# Design review: a nanobody against a Weissella minor MmcQ/YjbR protein

The starting design was a 112-residue nanobody (VHH) modelled against an MmcQ/YjbR family DNA-binding protein from Weissella minor, or possibly one domain of it.

Target: MTSEKMAELILNHTGGYEKNNFPQTKGMDAMQVLRNQHSDKIFAIIFEQAQQLLINLKLTPEHVSELRQEVGIYPGYHMSKKHWITINYEEAALSEHEFLAMASESVQLTQK

Starting design: EVQLVESGGGLVQAGGSLRLSCVASGIDDDLNWVAWYRQPPGNERDWVATIFGDTITYADSVKGRFTVSRDNAKNTLYLQMNSLEPEDTATYYCWDAENSIWGQGTLVTVSS

Numbering is sequential along each chain and follows no antibody scheme. All structures, and all verdicts on whether binding rose or fell, came from computation rather than experiment.

The binder's Trp33, Ala35, Thr50, Trp95 and Ala97 surrounded the target's loop residue Phe22. Trp33 and Phe52 covered a hydrophobic patch including target Met28, Met31, Ile42 and Ile45. In CDR1, Asp29 and Asn32 hydrogen-bonded to target Ser80, while in CDR3, Ala97 and Glu98 used their backbones to bond with target Arg35 and Ile42.

Each mutant was built on, and compared with, the best design so far, called the incumbent. Substitutions were always in the binder.

## 1. Asp54 to Tyr, Trp95 to Leu

This pair appeared to impair predicted binding. Position 54 in CDR2 only grazed target His78 either way. In CDR3, Leu95 kept target Phe22 but lost Asn21, so the smaller side chain may have covered that loop less well.

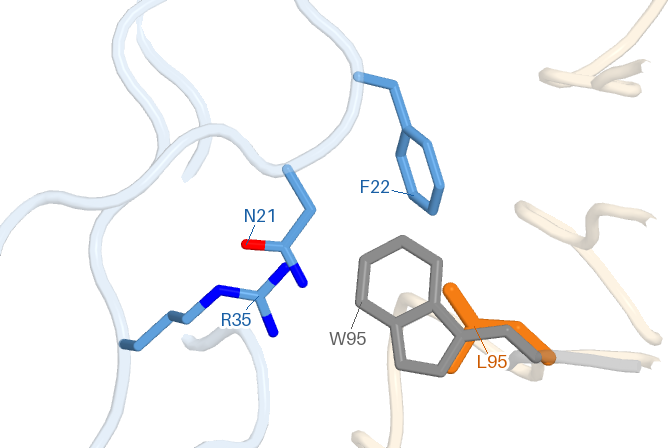
Trp95 to Leu by target Asn21, Phe22 and Arg35, with the old side chain gray, the new one orange and target residues blue. The close-ups each come from a single predicted structure, whose polar contacts are dashed; the text follows the consensus of the predictions, so the two can differ.

## 2. Asn32 to Lys

The computed effect of this substitution was strongly detrimental. Lys32 lay against target His78 and Met79 but gave up asparagine's hydrogen bond to the Ser80 backbone. Binder Asp28 gained a salt bridge to target Lys82, yet Phe52 left target Ile45 and Ala97 lost its bond to Arg35. The long side chain probably disturbed the central fit.

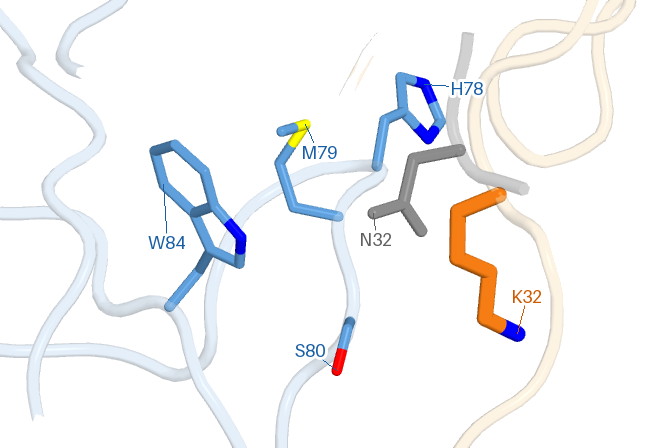
Asn32 to Lys beside target His78, Met79, Ser80 and Trp84.

## 3. Asp28 to Thr, Ser100 to Asn

This mutant was predicted to bind more loosely than the incumbent. Thr28 lost a faint contact with target His83, to which binder Asp29 gained a hydrogen bond. Asn100 rested on target Asp40 as serine had. These contacts did not explain the decline.

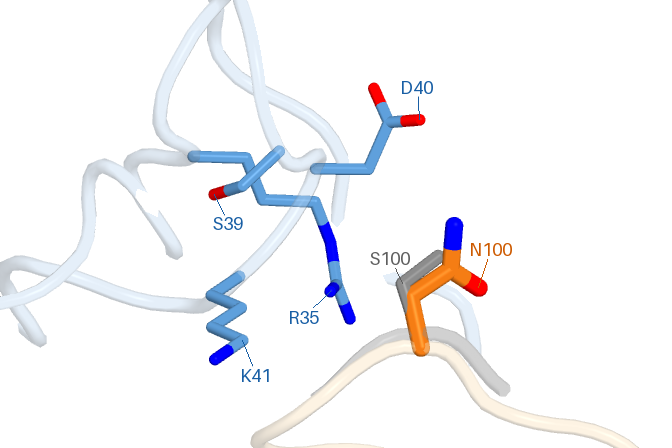
Ser100 to Asn near target Arg35, Ser39, Asp40 and Lys41.

## 4. Asp28 to Thr, Trp33 to Phe

In predicted binding, this pair made the binder superior to the incumbent, and both were kept. Thr28 stayed peripheral. Phe33 retained target Phe22, Met28, Ile42 and Ile45, giving up Val33. Binder Tyr37 gained a hydrogen bond to the target's Asn21 backbone and Asp29 one to His83, while Asn32 lost its bond to Ser80. The smaller ring may have seated better, though neither substitution was tested alone.

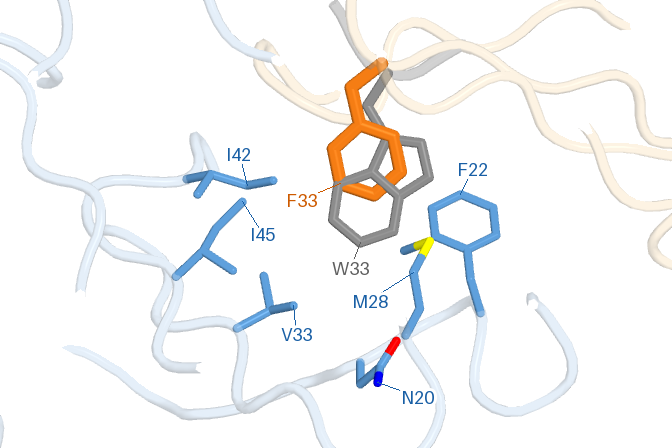
Trp33 to Phe among target Asn20, Phe22, Met28, Val33, Ile42 and Ile45.

## 5. Ala97 to Tyr

This CDR3 substitution appeared to weaken modelled binding. Tyr97 kept the backbone bond to target Arg35 and extended from Phe22 to Asn21 and Pro23. However, binder Phe33 lost target Ile42 and Ile45, and Ala35 lost Phe22. The added bulk seemed to trade central packing for contacts at the rim.

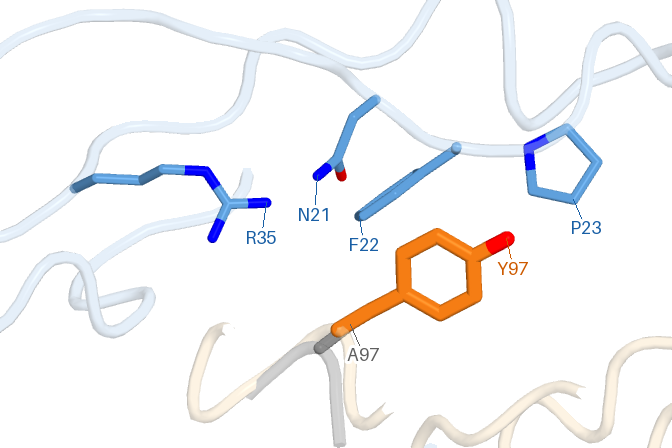
Ala97 to Tyr beside target Asn21, Phe22, Pro23 and Arg35.

## 6. Gly53 to Ala, Thr57 to Gln, Ser100 to Thr

The predicted effect of these three was severely detrimental. Ala53 pressed on target His78, Gln57 stayed on Thr25, and Thr100 hydrogen-bonded to Arg35 and the Asp40 backbone. Meanwhile binder Phe33 lost target Met28, and Ala35 and Trp47 lost Phe22. The new polar bonds apparently could not offset the rearranged hydrophobic packing.

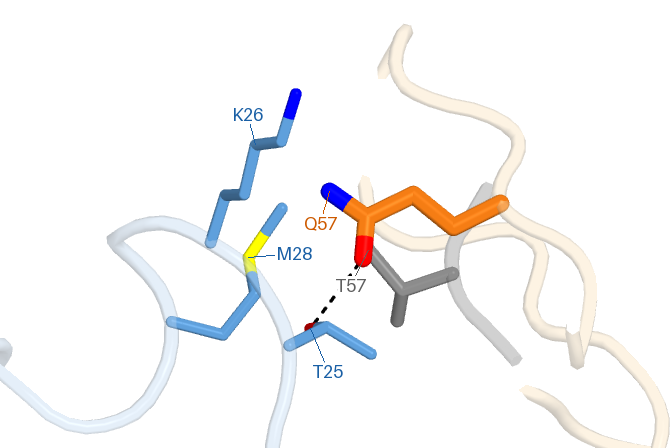
Thr57 to Gln near target Thr25, Lys26 and Met28.

## 7. Thr55 to Ser, Ala97 to Tyr

This mutant was expected to bind far more loosely than the incumbent. Tyr97 again reached target Asn21 and Pro23, with the same losses at binder Phe33 and Ala35. The drop exceeded that for Tyr97 alone, suggesting a cost from Ser55, although both serine and threonine only brushed target His78.

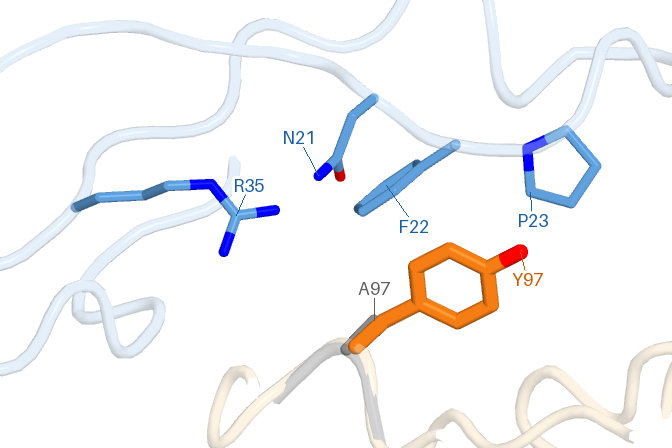
Ala97 to Tyr with target Asn21, Phe22, Pro23 and Arg35.

## 8. Asn99 to Leu

This substitution left the binder inferior to the incumbent in predicted binding. Asn99 had skimmed target Ser39 and Lys41, whereas Leu99 packed against Lys41. Leucine can lie along a lysine's aliphatic stem, and the contacts gave no clear reason for the setback.

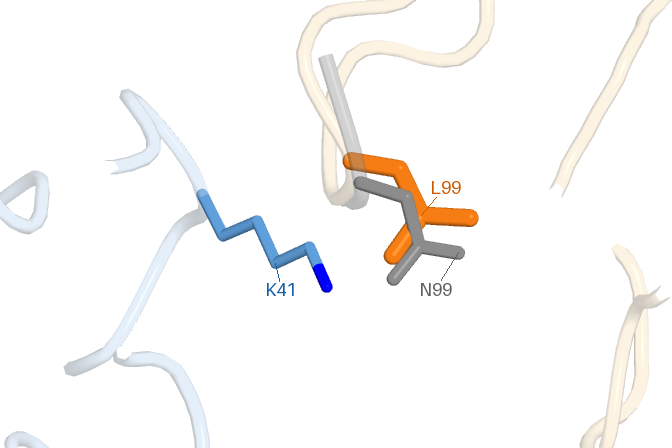
Asn99 to Leu beside target Lys41.

## 9. Phe33 to His, Phe52 to Met, Ala97 to Leu

This trio appeared to impair predicted binding greatly. No reliable pose emerged, so new contacts could not be read. Both phenyl rings over the target's Met28 and Ile45 had been replaced, and bulk added beside Phe22; any of these could have contributed.

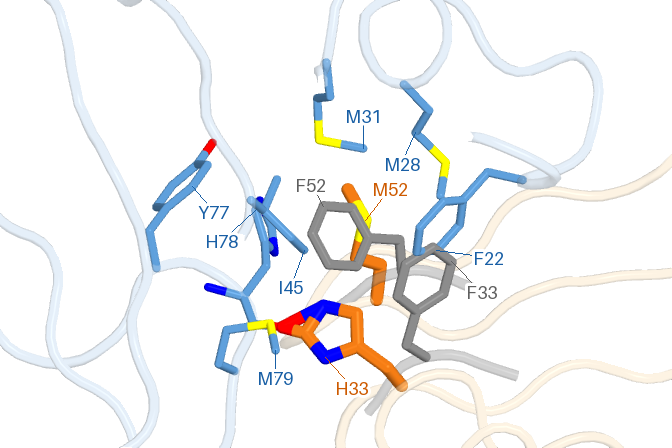
Phe52 to Met and Phe33 to His with target Phe22, Met28, Met31, Ile45, Tyr77, His78 and Met79.

## 10. Asp54 to Thr, Thr57 to Val, Asn99 to Leu

The computed effect of these substitutions was favorable, and all three were carried forward. Thr54 remained marginal at target His78, and Leu99 again met Lys41. Val57, with a methyl replacing threonine's hydroxyl, kept target Thr25 and added Met28, while binder Phe33 gained Met31. Since Leu99 alone had fared worse, the benefit probably involved the CDR2 pair, perhaps through better cover of the methionines.

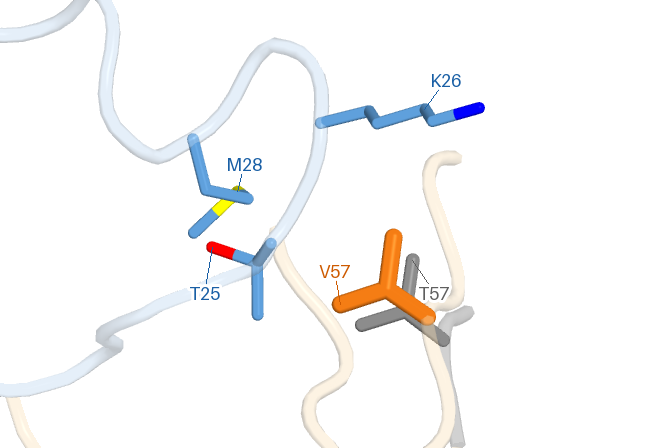
Thr57 to Val beside target Thr25, Lys26 and Met28.

## 11. Ala97 to Tyr

On the updated background, this mutant was predicted to bind less tightly than the incumbent. Tyr97 added target Asn21, but binder Phe33 moved from Met28 and Met31 toward His78 and Met79, and Tyr37 lost its bond to Asn21. Once more, a large residue here seemed to displace Phe33.

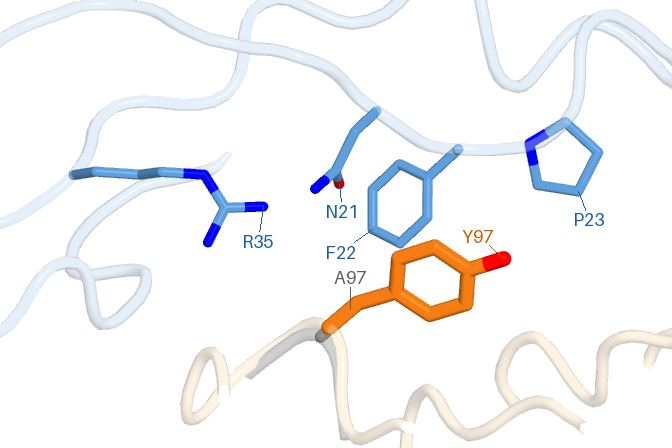
Ala97 to Tyr near target Asn21, Phe22, Pro23 and Arg35.

## 12. Thr28 to Asn, Phe33 to Met

For predicted binding, this pair made the binder far inferior to the incumbent. Neither residue at binder position 28 touched the target consistently. Met33 kept target Phe22 and Ile45 and added Met79, but lost Met28, Met31 and Ile42. Binder Phe52 and Trp95 also shed contacts. A flexible chain probably filled this broad patch less well than a flat ring.

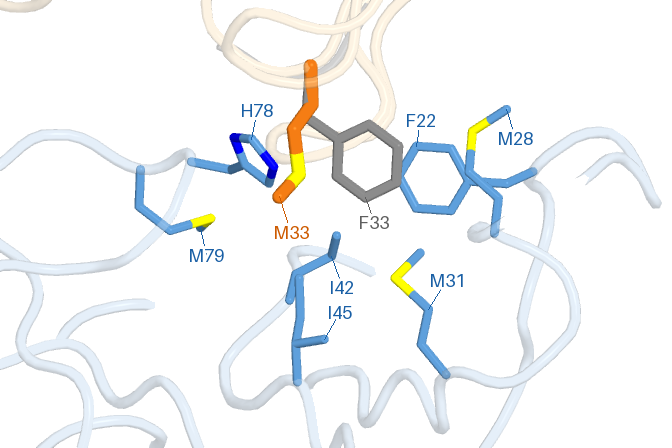
Phe33 to Met among target Phe22, Met28, Met31, Ile42, Ile45, His78 and Met79.

## 13. Phe52 to Tyr

This CDR2 substitution appeared to improve predicted binding, and it joined the incumbent. The ring kept target Met28, Met31, Ile45 and His78, lost Met79, and gained a hydrogen bond to Asn56. Binder Tyr37 also settled against target Phe22. The hydroxyl likely helped by finding a polar partner while sparing most of the packing.

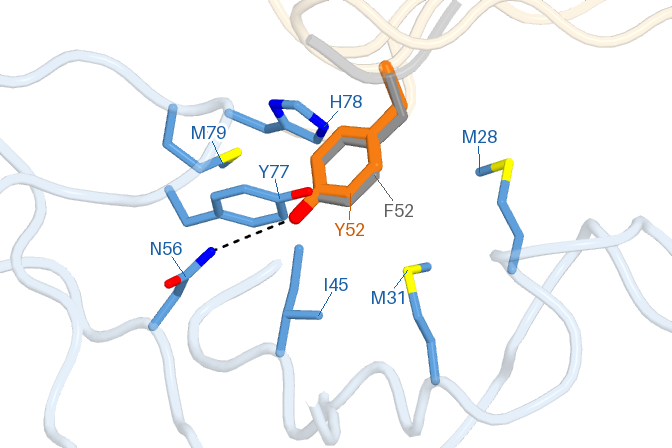
Phe52 to Tyr among target Met28, Met31, Ile45, Asn56, Tyr77, His78 and Met79.

## 14. Ala35 to Gly

The modelled effect of this substitution was highly detrimental. Alanine's methyl had touched target Phe22, whereas glycine made no lasting contact. Framework residues Tyr37 and Trp47 also lost Phe22, and Tyr52 lost target Met28. That one methyl seemed to support the whole pocket, though glycine may also have loosened the backbone.

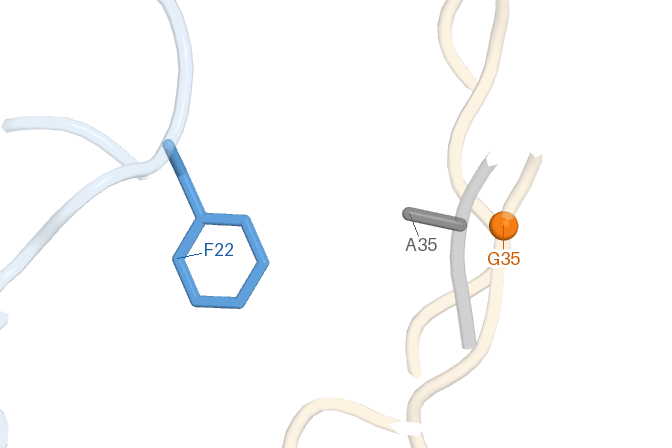
Ala35 to Gly beside target Phe22.

## 15. Asp29 to Met, Thr50 to Pro, Ser100 to Arg

This mutant was predicted to bind much more weakly than the incumbent, and its placement was uncertain. Methionine could not reproduce Asp29's side-chain hydrogen bonds to target Ser80 and His83. Proline may have distorted the strand facing Phe22 and Met28, and arginine added bulk where serine had met Asp40. Their individual effects remained unresolved.

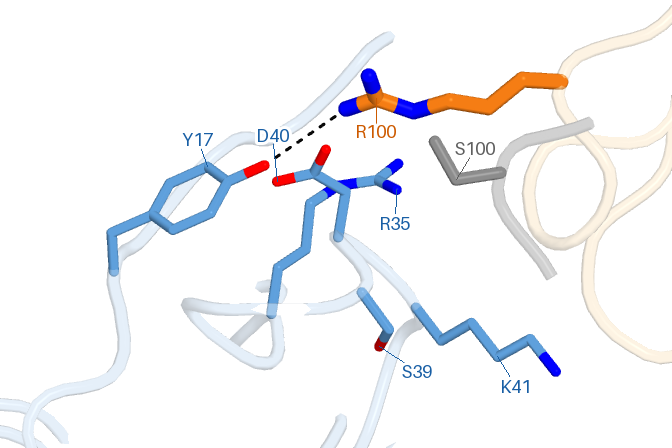
Ser100 to Arg with target Tyr17, Arg35, Ser39, Asp40 and Lys41.

## 16. Leu99 to Tyr

This substitution made the binder markedly inferior to the incumbent in computed binding. Tyr99 still lay on target Lys41, but hydrogen bonds from binder Tyr52 to Asn56 and from Glu98 to Trp84 disappeared, as did Trp95's contact with Arg35. The larger ring may have nudged CDR3 out of position.

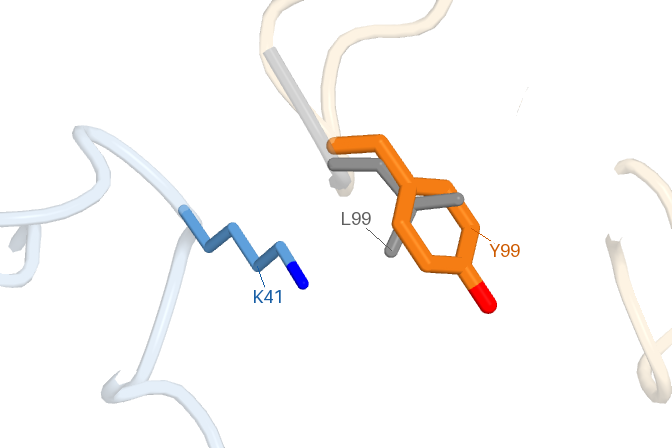
Leu99 to Tyr beside target Lys41.

## 17. Ala35 to Val, Tyr52 to Gln

This pair appeared to impair predicted binding sharply, and no trustworthy arrangement was found. Valine may have crowded target Phe22, while glutamine removed the ring that had covered Met28, Met31, Ile45 and His78. Either could have been responsible.

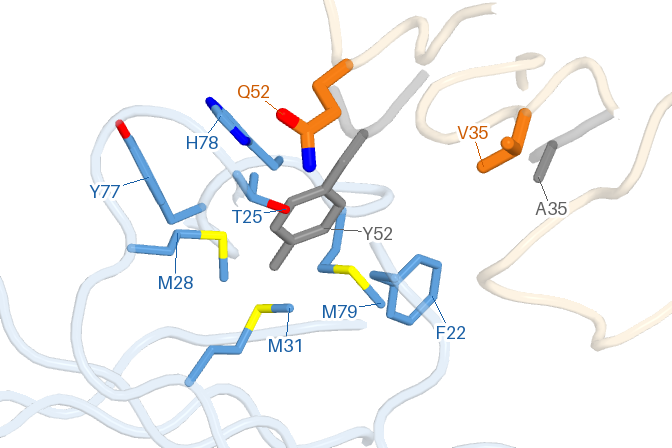
Tyr52 to Gln and Ala35 to Val with target Phe22, Thr25, Met28, Met31, Tyr77, His78 and Met79.

## 18. Glu98 to Ser

The predicted effect of this substitution was detrimental. Glu98 had packed on target Met79 and Trp84 and hydrogen-bonded to Trp84 and the Ile42 backbone. The binder shifted, with Ser98 bonding to the Ser80 backbone and, through its own backbone, to Trp84. Binder Phe33 lost target Met31 and Ile42. Glutamate's reach probably helped hold the earlier orientation.

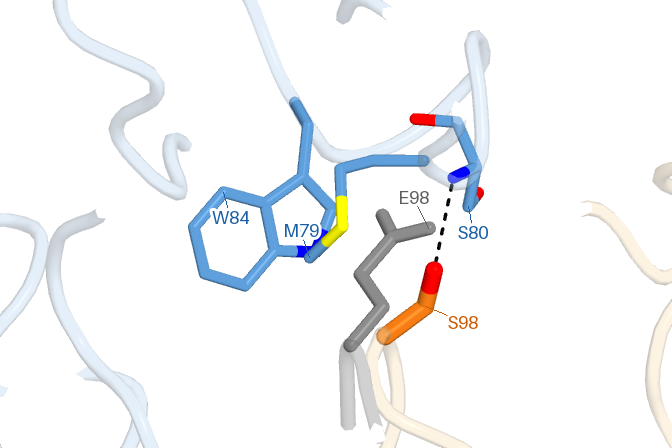
Glu98 to Ser near target Met79, Ser80 and Trp84, with the old binder overlaid on the new pose.

## The final design

The best design was mutant 13, which carried Asp28 to Thr, Trp33 to Phe, Phe52 to Tyr, Asp54 to Thr, Thr57 to Val and Asn99 to Leu. It was predicted to bind far better than the start, with a confidently modelled interface.

Final design: EVQLVESGGGLVQAGGSLRLSCVASGITDDLNFVAWYRQPPGNERDWVATIYGTTIVYADSVKGRFTVSRDNAKNTLYLQMNSLEPEDTATYYCWDAELSIWGQGTLVTVSS

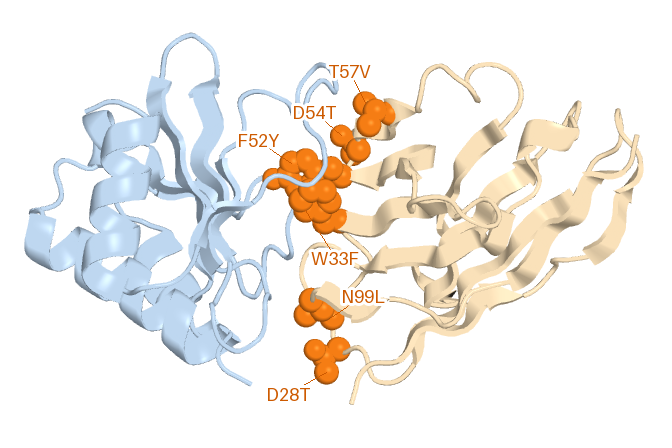
The final complex, with the target pale blue, the binder pale orange and side chains that differ from the start as orange spheres.

## What this target wants

The predictions favored a close-fitting pocket around target Phe22, built from binder Phe33, Ala35, Tyr37, Trp47, Thr50, Trp95 and Ala97. Alanine was preferred to glycine at 35 and to tyrosine at 97. Over the target's Met28, Met31 and Ile45, the best designs had two aromatic rings: phenylalanine at 33, and tyrosine at 52 with its hydrogen bond to Asn56. A small hydrophobic residue at 57 was compatible with this patch.

Around that core, the models favored keeping binder Asn32 against target Met79 and Glu98 against Met79 and Trp84. The best design also retained Asp29's bonds to Ser80 and His83, and CDR3's backbone bonds to Arg35 and Ile42. The predictions argued against lysine at 32, tyrosine at 99, and designs that replaced the rings at 33 or 52 with flexible chains. New contacts at the rim did not pay when packing on Phe22 and the neighboring hydrophobic patch was lost.